User: How does a helical binder grip a surface where greasy side chains sit among charged ones and exposed backbone? The target is Immunity protein 42, and the binder is an 87-residue minibinder.

Target: MIFGQPFEFAVFYETLEKTDDNYWKYGIFSFFIDDEIYPSKGSNYTLPIAINYLKDSQQEINSCKSVGLSLSENESELITQLAHSHGILLDSDPDDLELPDSEALGVFLSPTEISDVGFYLFYYPKDNDEECLIYSSDYGSTAKKTTLKKGTVSNVLQKLPCQEAI

Starting binder: SREARLAAALAVQLIEIVDYFRDRFEEIREEAGDLSDDEVLERLIERAAEYSEWAADLLRRAFKEDIDSDEEYRELAKELLRKYASQ

Model: It has to cover the nonpolar patches while supplying partners for the polar groups it buries. The binder's first helix lies along the target's Phe7, Phe32, Ile37 and Ile28. Its second and third helices meet the target strand from Glu14 to Lys18, and its fourth sits near target Pro6. All structures and binding outcomes here are computed predictions, not experimental measurements.

User: The first round is Ala55→Gln, in the binder's third helix, where alanine only grazes target Glu14. Is binding tightened or loosened?

Model: Tightened, by the look of the prediction. Gln55 hydrogen-bonds to target Glu14 and the backbone of Thr15. Its amide probably reaches polar groups that a methyl cannot satisfy. This design becomes the parent, the base for further mutations.

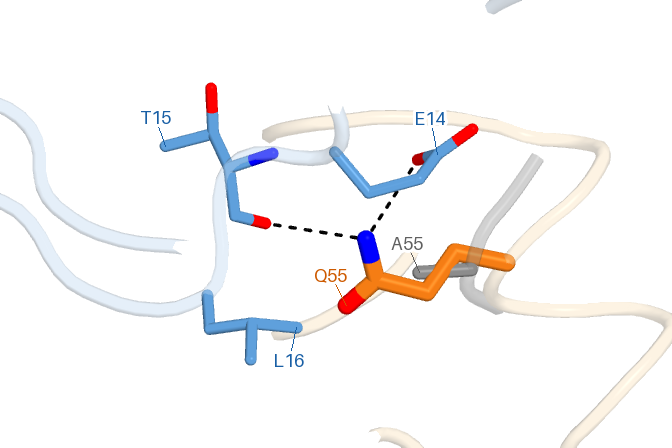
Ala55→Gln beside target Glu14, Thr15 and Leu16, with the old side chain gray, the new one orange and target residues blue. Each close-up shows one of several predicted models, with close polar atoms joined by dashes; the discussion ignores those that don't recur across predictions.

User: Next is Ala9→Gln + Trp54→Leu. Ala9, in the first helix, rests on target Ile37, and Trp54, in the third, on Glu14. What is the verdict: tighter, looser or the same?

Model: Predicted tighter. Gln9 hydrogen-bonds to the backbone of target Asp35 and Ile37 and lies against Glu36 and Ile37, while Leu54 keeps the Glu14 contact. Binder Arg2 switches its salt bridge from target Asp35 to Asp34. The new backbone bonds are a plausible cause, though neither mutation is tested alone. Both enter the parent.

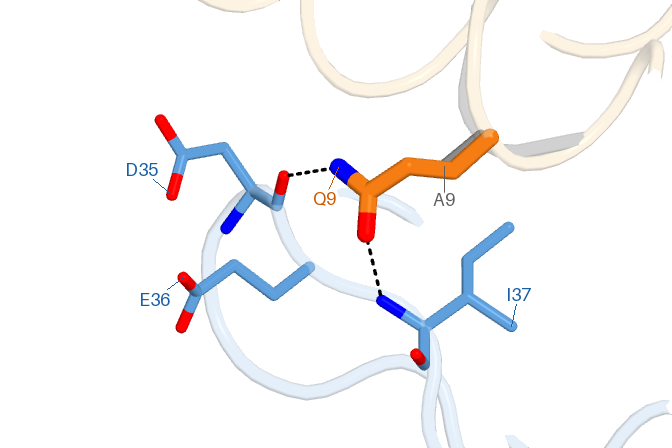
Ala9→Gln beside target Asp35, Glu36 and Ile37.

User: In the parent, Arg5 forms a salt bridge with target Asp35, Gln55 bonds to Glu14 and Thr15, and Tyr84 lies on Ile2 and Pro6. Gain, loss or no change from Arg5→Thr + Gln55→Trp + Tyr84→Pro?

Model: A large predicted loss. Thr5 hardly reaches target Asp35, Trp55 trades hydrogen bonds for packing against Glu14 and Ile28, and Pro84 has no lasting contact. Proline may also disturb the fourth helix. The blame cannot be divided, and the parent stays.

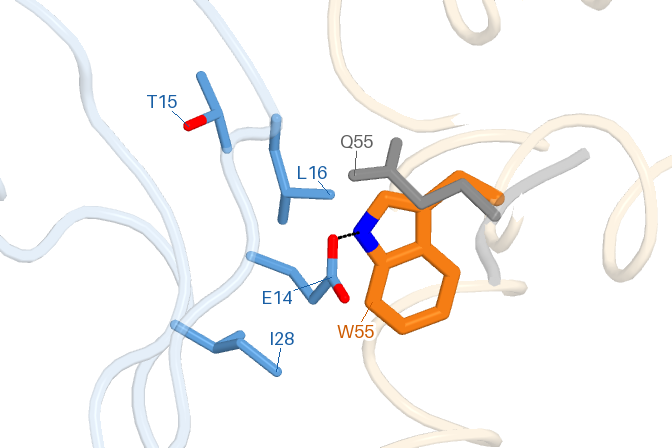
Gln55→Trp beside target Glu14, Thr15, Leu16 and Ile28.

User: Arg47, in the binder's second helix, has no stable hold on the target. Is binding lost with Arg47→Phe?

Model: No, it is predicted to be preserved. Phe47 finds no partner either, which probably explains why so different a side chain matters so little. The parent keeps arginine.

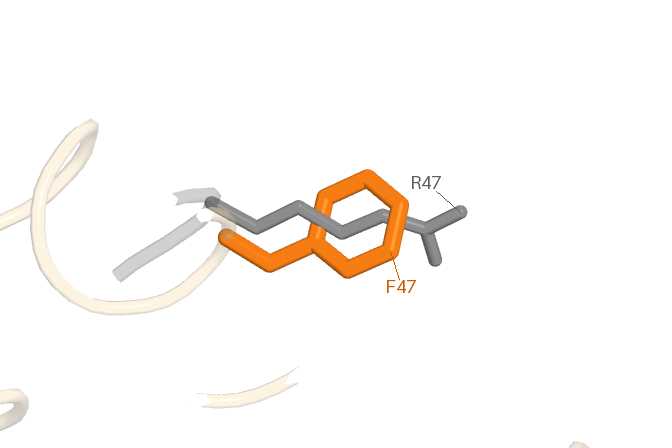
Arg47→Phe, with no target residue close enough to be drawn.

User: Glu16, in the first helix, leans on target Lys41 and hydrogen-bonds to the backbone of Gly42 and Ser43. Does Glu16→Gln tighten or loosen binding?

Model: Seemingly neither, in the model. Gln16 keeps the contact with target Lys41 and the bond to Gly42, losing the one to Ser43. That suggests the negative charge is dispensable when length and hydrogen bonding remain. The parent is unchanged.

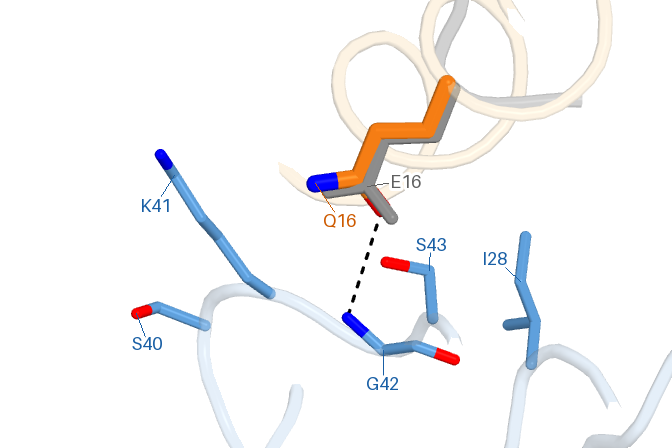
Glu16→Gln beside target Lys41, Gly42 and Ser43.

User: What is the verdict on Gln9→Glu + Glu16→Arg? Gln9 bonds to the backbone of target Asp35 and Ile37, and Glu16 holds the loop from Lys41 to Ser43.

Model: Predicted looser, so the pair is dropped. Glu9 keeps the bond to target Ile37 but loses the one to Asp35, perhaps because a carboxylate cannot donate a hydrogen bond. It also brings negative charge to an acidic stretch. Arg16 still bonds to target Gly42 but leaves Lys41 and Ser43, and binder Gln13 loses its bonds to target Ser30 and Pro39. Either mutation could be responsible.

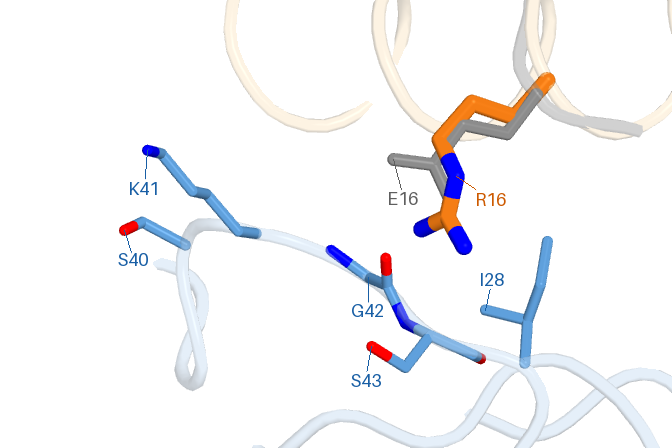
Glu16→Arg beside target Ile28, Lys41, Gly42 and Ser43.

User: Tyr51, in the second helix, covers target Thr15, Leu16 and Lys18, while Glu53 makes no regular contact. Gain, loss or no change from Tyr51→Arg + Glu53→Pro?

Model: No predicted change. Arg51 touches only target Lys18, bringing like charges together, and Pro53 stays clear of the target. The contacts do not explain why this costs so little. Neither mutation is kept from this round.

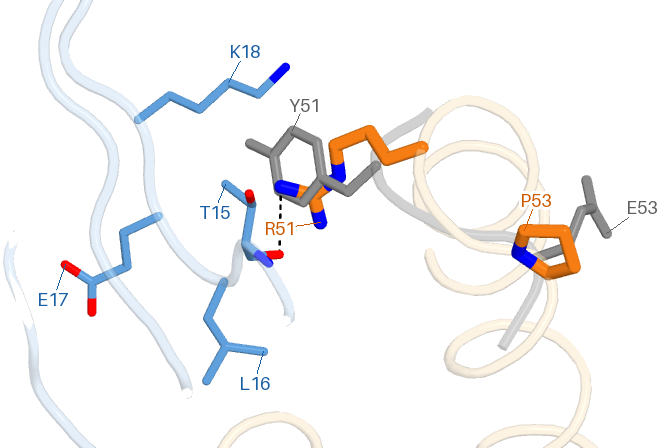
Tyr51→Arg + Glu53→Pro, with target Thr15, Leu16, Glu17 and Lys18.

User: Early in the first helix, Glu3 rests on target Phe7 and Arg5 pairs with Asp35. Is binding lost with Glu3→Leu + Arg5→Met?

Model: No, the model has it holding steady. Leu3 still touches target Phe7, Met5 disengages, and binder Arg2 loses its salt bridge to target Asp34. These bridges may be worth little near solvent, or leucine may compensate. The parent stays.

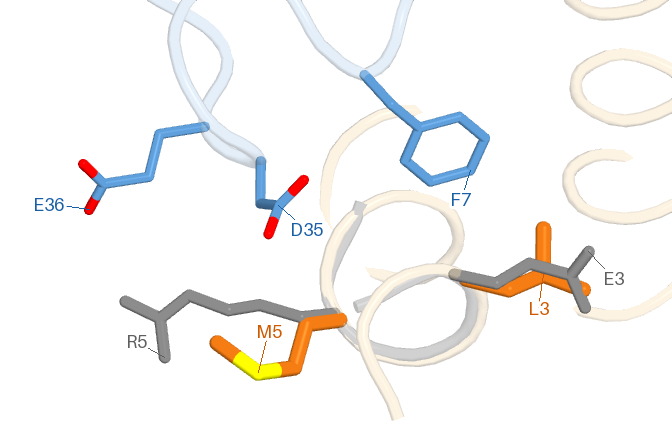
Arg5→Met + Glu3→Leu, with target Phe7, Asp35 and Glu36.

User: Now Ile45→Leu + Tyr51→Arg + Ile67→Val. Tyr51 covers target Thr15, Leu16 and Lys18, while Ile45, in the second helix, and Ile67, in a loop, have no consistent target contact. Tightened or loosened?

Model: Tightened, going by the prediction, and all three join the parent. Arg51 now hydrogen-bonds to the backbone of target Leu16, though it remains near Lys18, and binder Arg47 gains a bond to that same backbone. Leu45 and Val67 stay off the target but might adjust how the helices sit. Since Arg51 brings no gain alongside Pro53, the credit belongs to the combination.

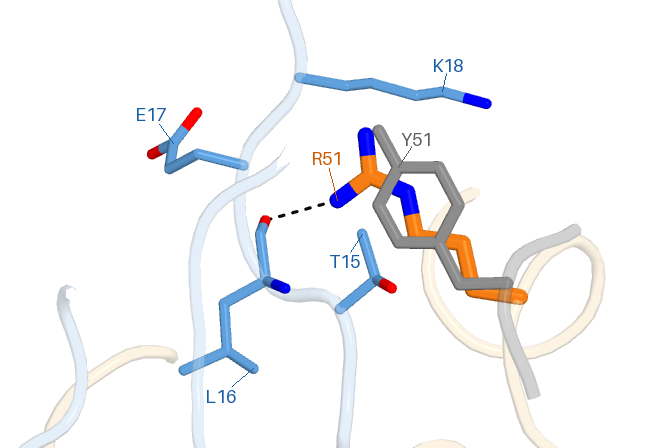
Tyr51→Arg beside target Thr15, Leu16, Glu17 and Lys18.

User: Ala85, in the fourth helix, just brushes target Gln5 and Pro6. Is Ala85→Arg tighter, looser or the same?

Model: The same, as modelled. Arg85 lies against target Pro6 and Phe7 but gains no charged partner, so the added contact may only offset the cost of restraining a flexible side chain. Alanine remains.

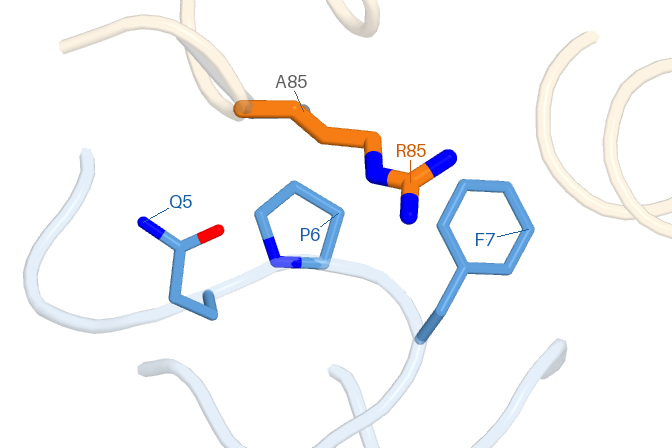
Ala85→Arg beside target Gln5, Pro6 and Phe7.

User: Leu6 nestles among target Phe7, Phe32, Asp35, Glu36 and Ile37. Glu16 touches Ile28 and Lys41 and bonds to Gly42, and Arg24 skims Glu17. Gain, loss or no change from Leu6→Ile + Glu16→Asp + Arg24→His?

Model: A predicted loss, so the parent stands. Ile6 gives up target Glu36, Asp16 loses the Gly42 bond, and His24 remains marginal. Aspartate is probably too short, and isoleucine's branch near the backbone may fit less well, but their effects are not separated.

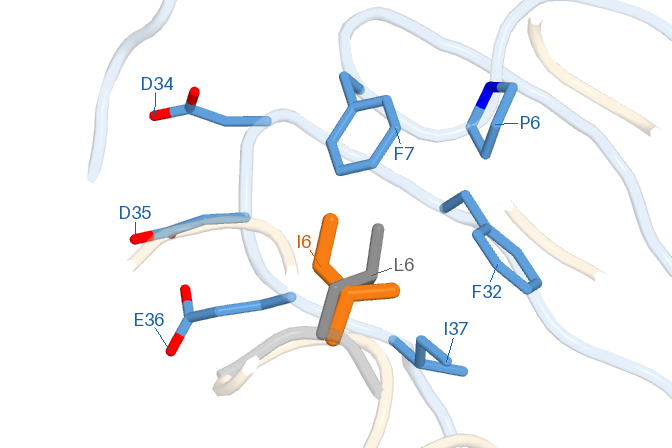
Leu6→Ile beside target Phe7, Phe32, Asp35, Glu36 and Ile37.

User: Is binding lost with Glu16→Asn + Ala85→Glu? Glu16 anchors to target Gly42 and touches Ile28 and Lys41, while Ala85 sits at the edge of Gln5 and Pro6.

Model: Yes, predicted binding declines, and the pair is set aside. Asn16 scarcely reaches the target loop and loses the Gly42 bond, while Glu85 rests on target Phe7. Both short side chains at 16 miss a bond that glutamine keeps, which points to length, although Glu85 could contribute.

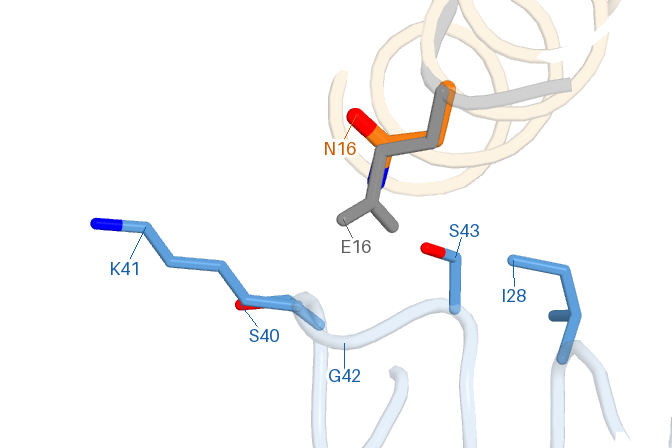
Glu16→Asn beside target Ile28, Ser40, Lys41 and Gly42.

User: Glu3 touches target Phe7, and Arg24 is only just in reach of Glu17. Does Glu3→Lys + Arg24→Ile tighten or loosen binding?

Model: It loosens it greatly in the prediction, and the parent is retained. The model cannot place this binder reliably, so there are no new contacts to interpret. The modest old ones do not account for so large an effect.

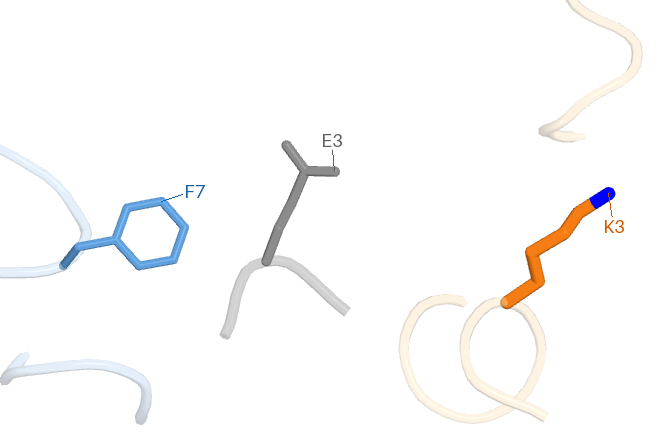
Glu3→Lys beside target Phe7, with the variant laid onto the parent's pose.

User: Leu10 lies on target Ile37. Tyr20, further along the first helix, rests on Leu16 and Glu17 and hydrogen-bonds to both, and Ala85 brushes Gln5 and Pro6. What is the verdict on Leu10→Tyr + Tyr20→Lys + Ala85→Phe?

Model: Predicted far looser, with no trustworthy binding arrangement. Tyr10 might crowd the interface, and Lys20 lacks the ring that covered the target strand, but these are guesses and Phe85 cannot be excluded. None is carried forward.

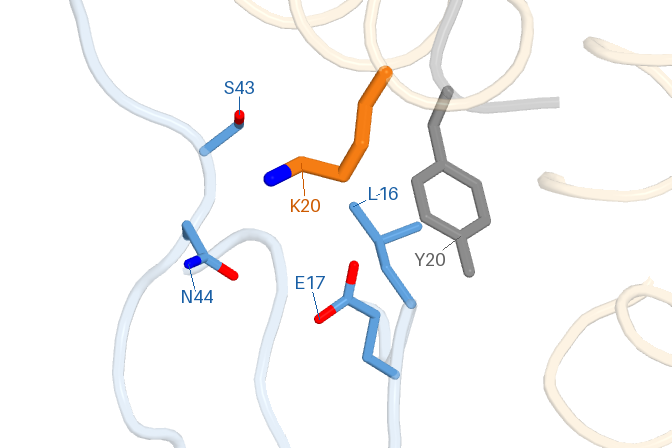
Tyr20→Lys with target Leu16, Glu17, Ser43 and Asn44.

User: Leu6 sits against target Phe7, Phe32 and Asp35 through Ile37, and Arg51 bonds to the backbone of Leu16. Gain, loss or no change from Leu6→Ile + Arg51→Ile?

Model: A computed loss, leaving the parent in place. Ile6 again misses target Glu36, and Ile51 touches Thr15 but cannot replace the hydrogen bond. Both designs with Ile6 fare worse, which casts suspicion on it, though it never appears alone.

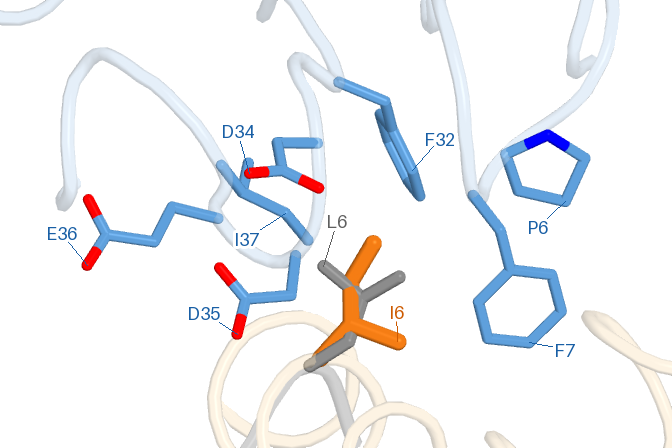
Leu6→Ile among target Phe7, Phe32, Glu36 and Ile37.

User: Glu3 touches target Phe7, Leu6 occupies the patch around Phe32 and Ile37, and Arg47 now bonds to the Leu16 backbone and pairs with Glu17. Is binding lost with Glu3→Thr + Leu6→Met + Arg47→Gln?

Model: No, it is expected to be preserved. Thr3 stays on target Phe7, and Met6 keeps all of leucine's partners while adding Pro6, probably helped by its flexibility. Gln47 lets go of the target, so arginine's bonds seem either dispensable or compensated. The parent stays.

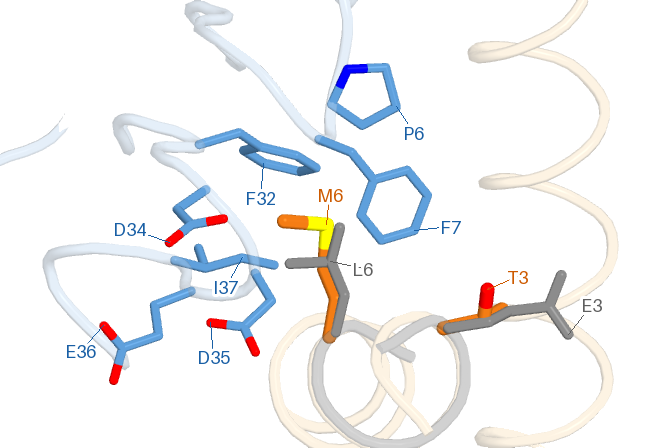
Leu6→Met + Glu3→Thr, with target Pro6, Phe7, Phe32 and Ile37.

User: Which design comes out best, and what does this target want?

Model: The best is the round nine parent, carrying Ala9→Gln + Ile45→Leu + Tyr51→Arg + Trp54→Leu + Ala55→Gln + Ile67→Val. It is predicted to bind far better than the start, with a confidently modelled interface.

Final binder: SREARLAAQLAVQLIEIVDYFRDRFEEIREEAGDLSDDEVLERLLERAAERSELQADLLRRAFKEDVDSDEEYRELAKELLRKYASQ

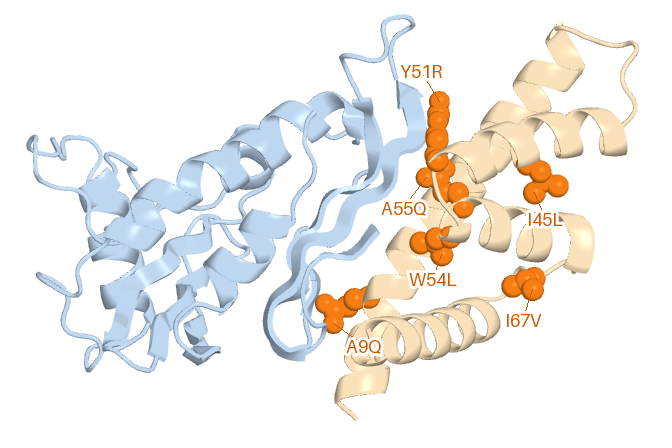
The whole final complex, with the target pale blue, the binder pale orange and side chains that differ from the start as orange spheres.

The predictions favor nonpolar packing flanked by polar side chains long enough to reach the target's backbone. Binder position 6 suits leucine, or apparently methionine, against target Phe7, Phe32 and Ile37. Gln55 has the clearest support, bonding to target Glu14 and Thr15. Gln9, bonding to target Asp35 and Ile37, and Arg51, bonding to Leu16, belong to favorable combinations. Position 16 suits glutamate or glutamine, which reach target Gly42. Binder Leu10, Gln13, Ile17, Tyr20, Leu54 and Tyr84 fill out the interface, though their separate worth is untested.

Added bulk at 47 or 85 alone brings no predicted benefit. On evidence from combined mutations, the predictions argue against short side chains or arginine at 16, isoleucine at 6, an acid at 9, and Lys3 with Ile24. They also disfavor the combinations that give up the hydrogen bonds at 20, 51 or 55, or put proline in place of Tyr84.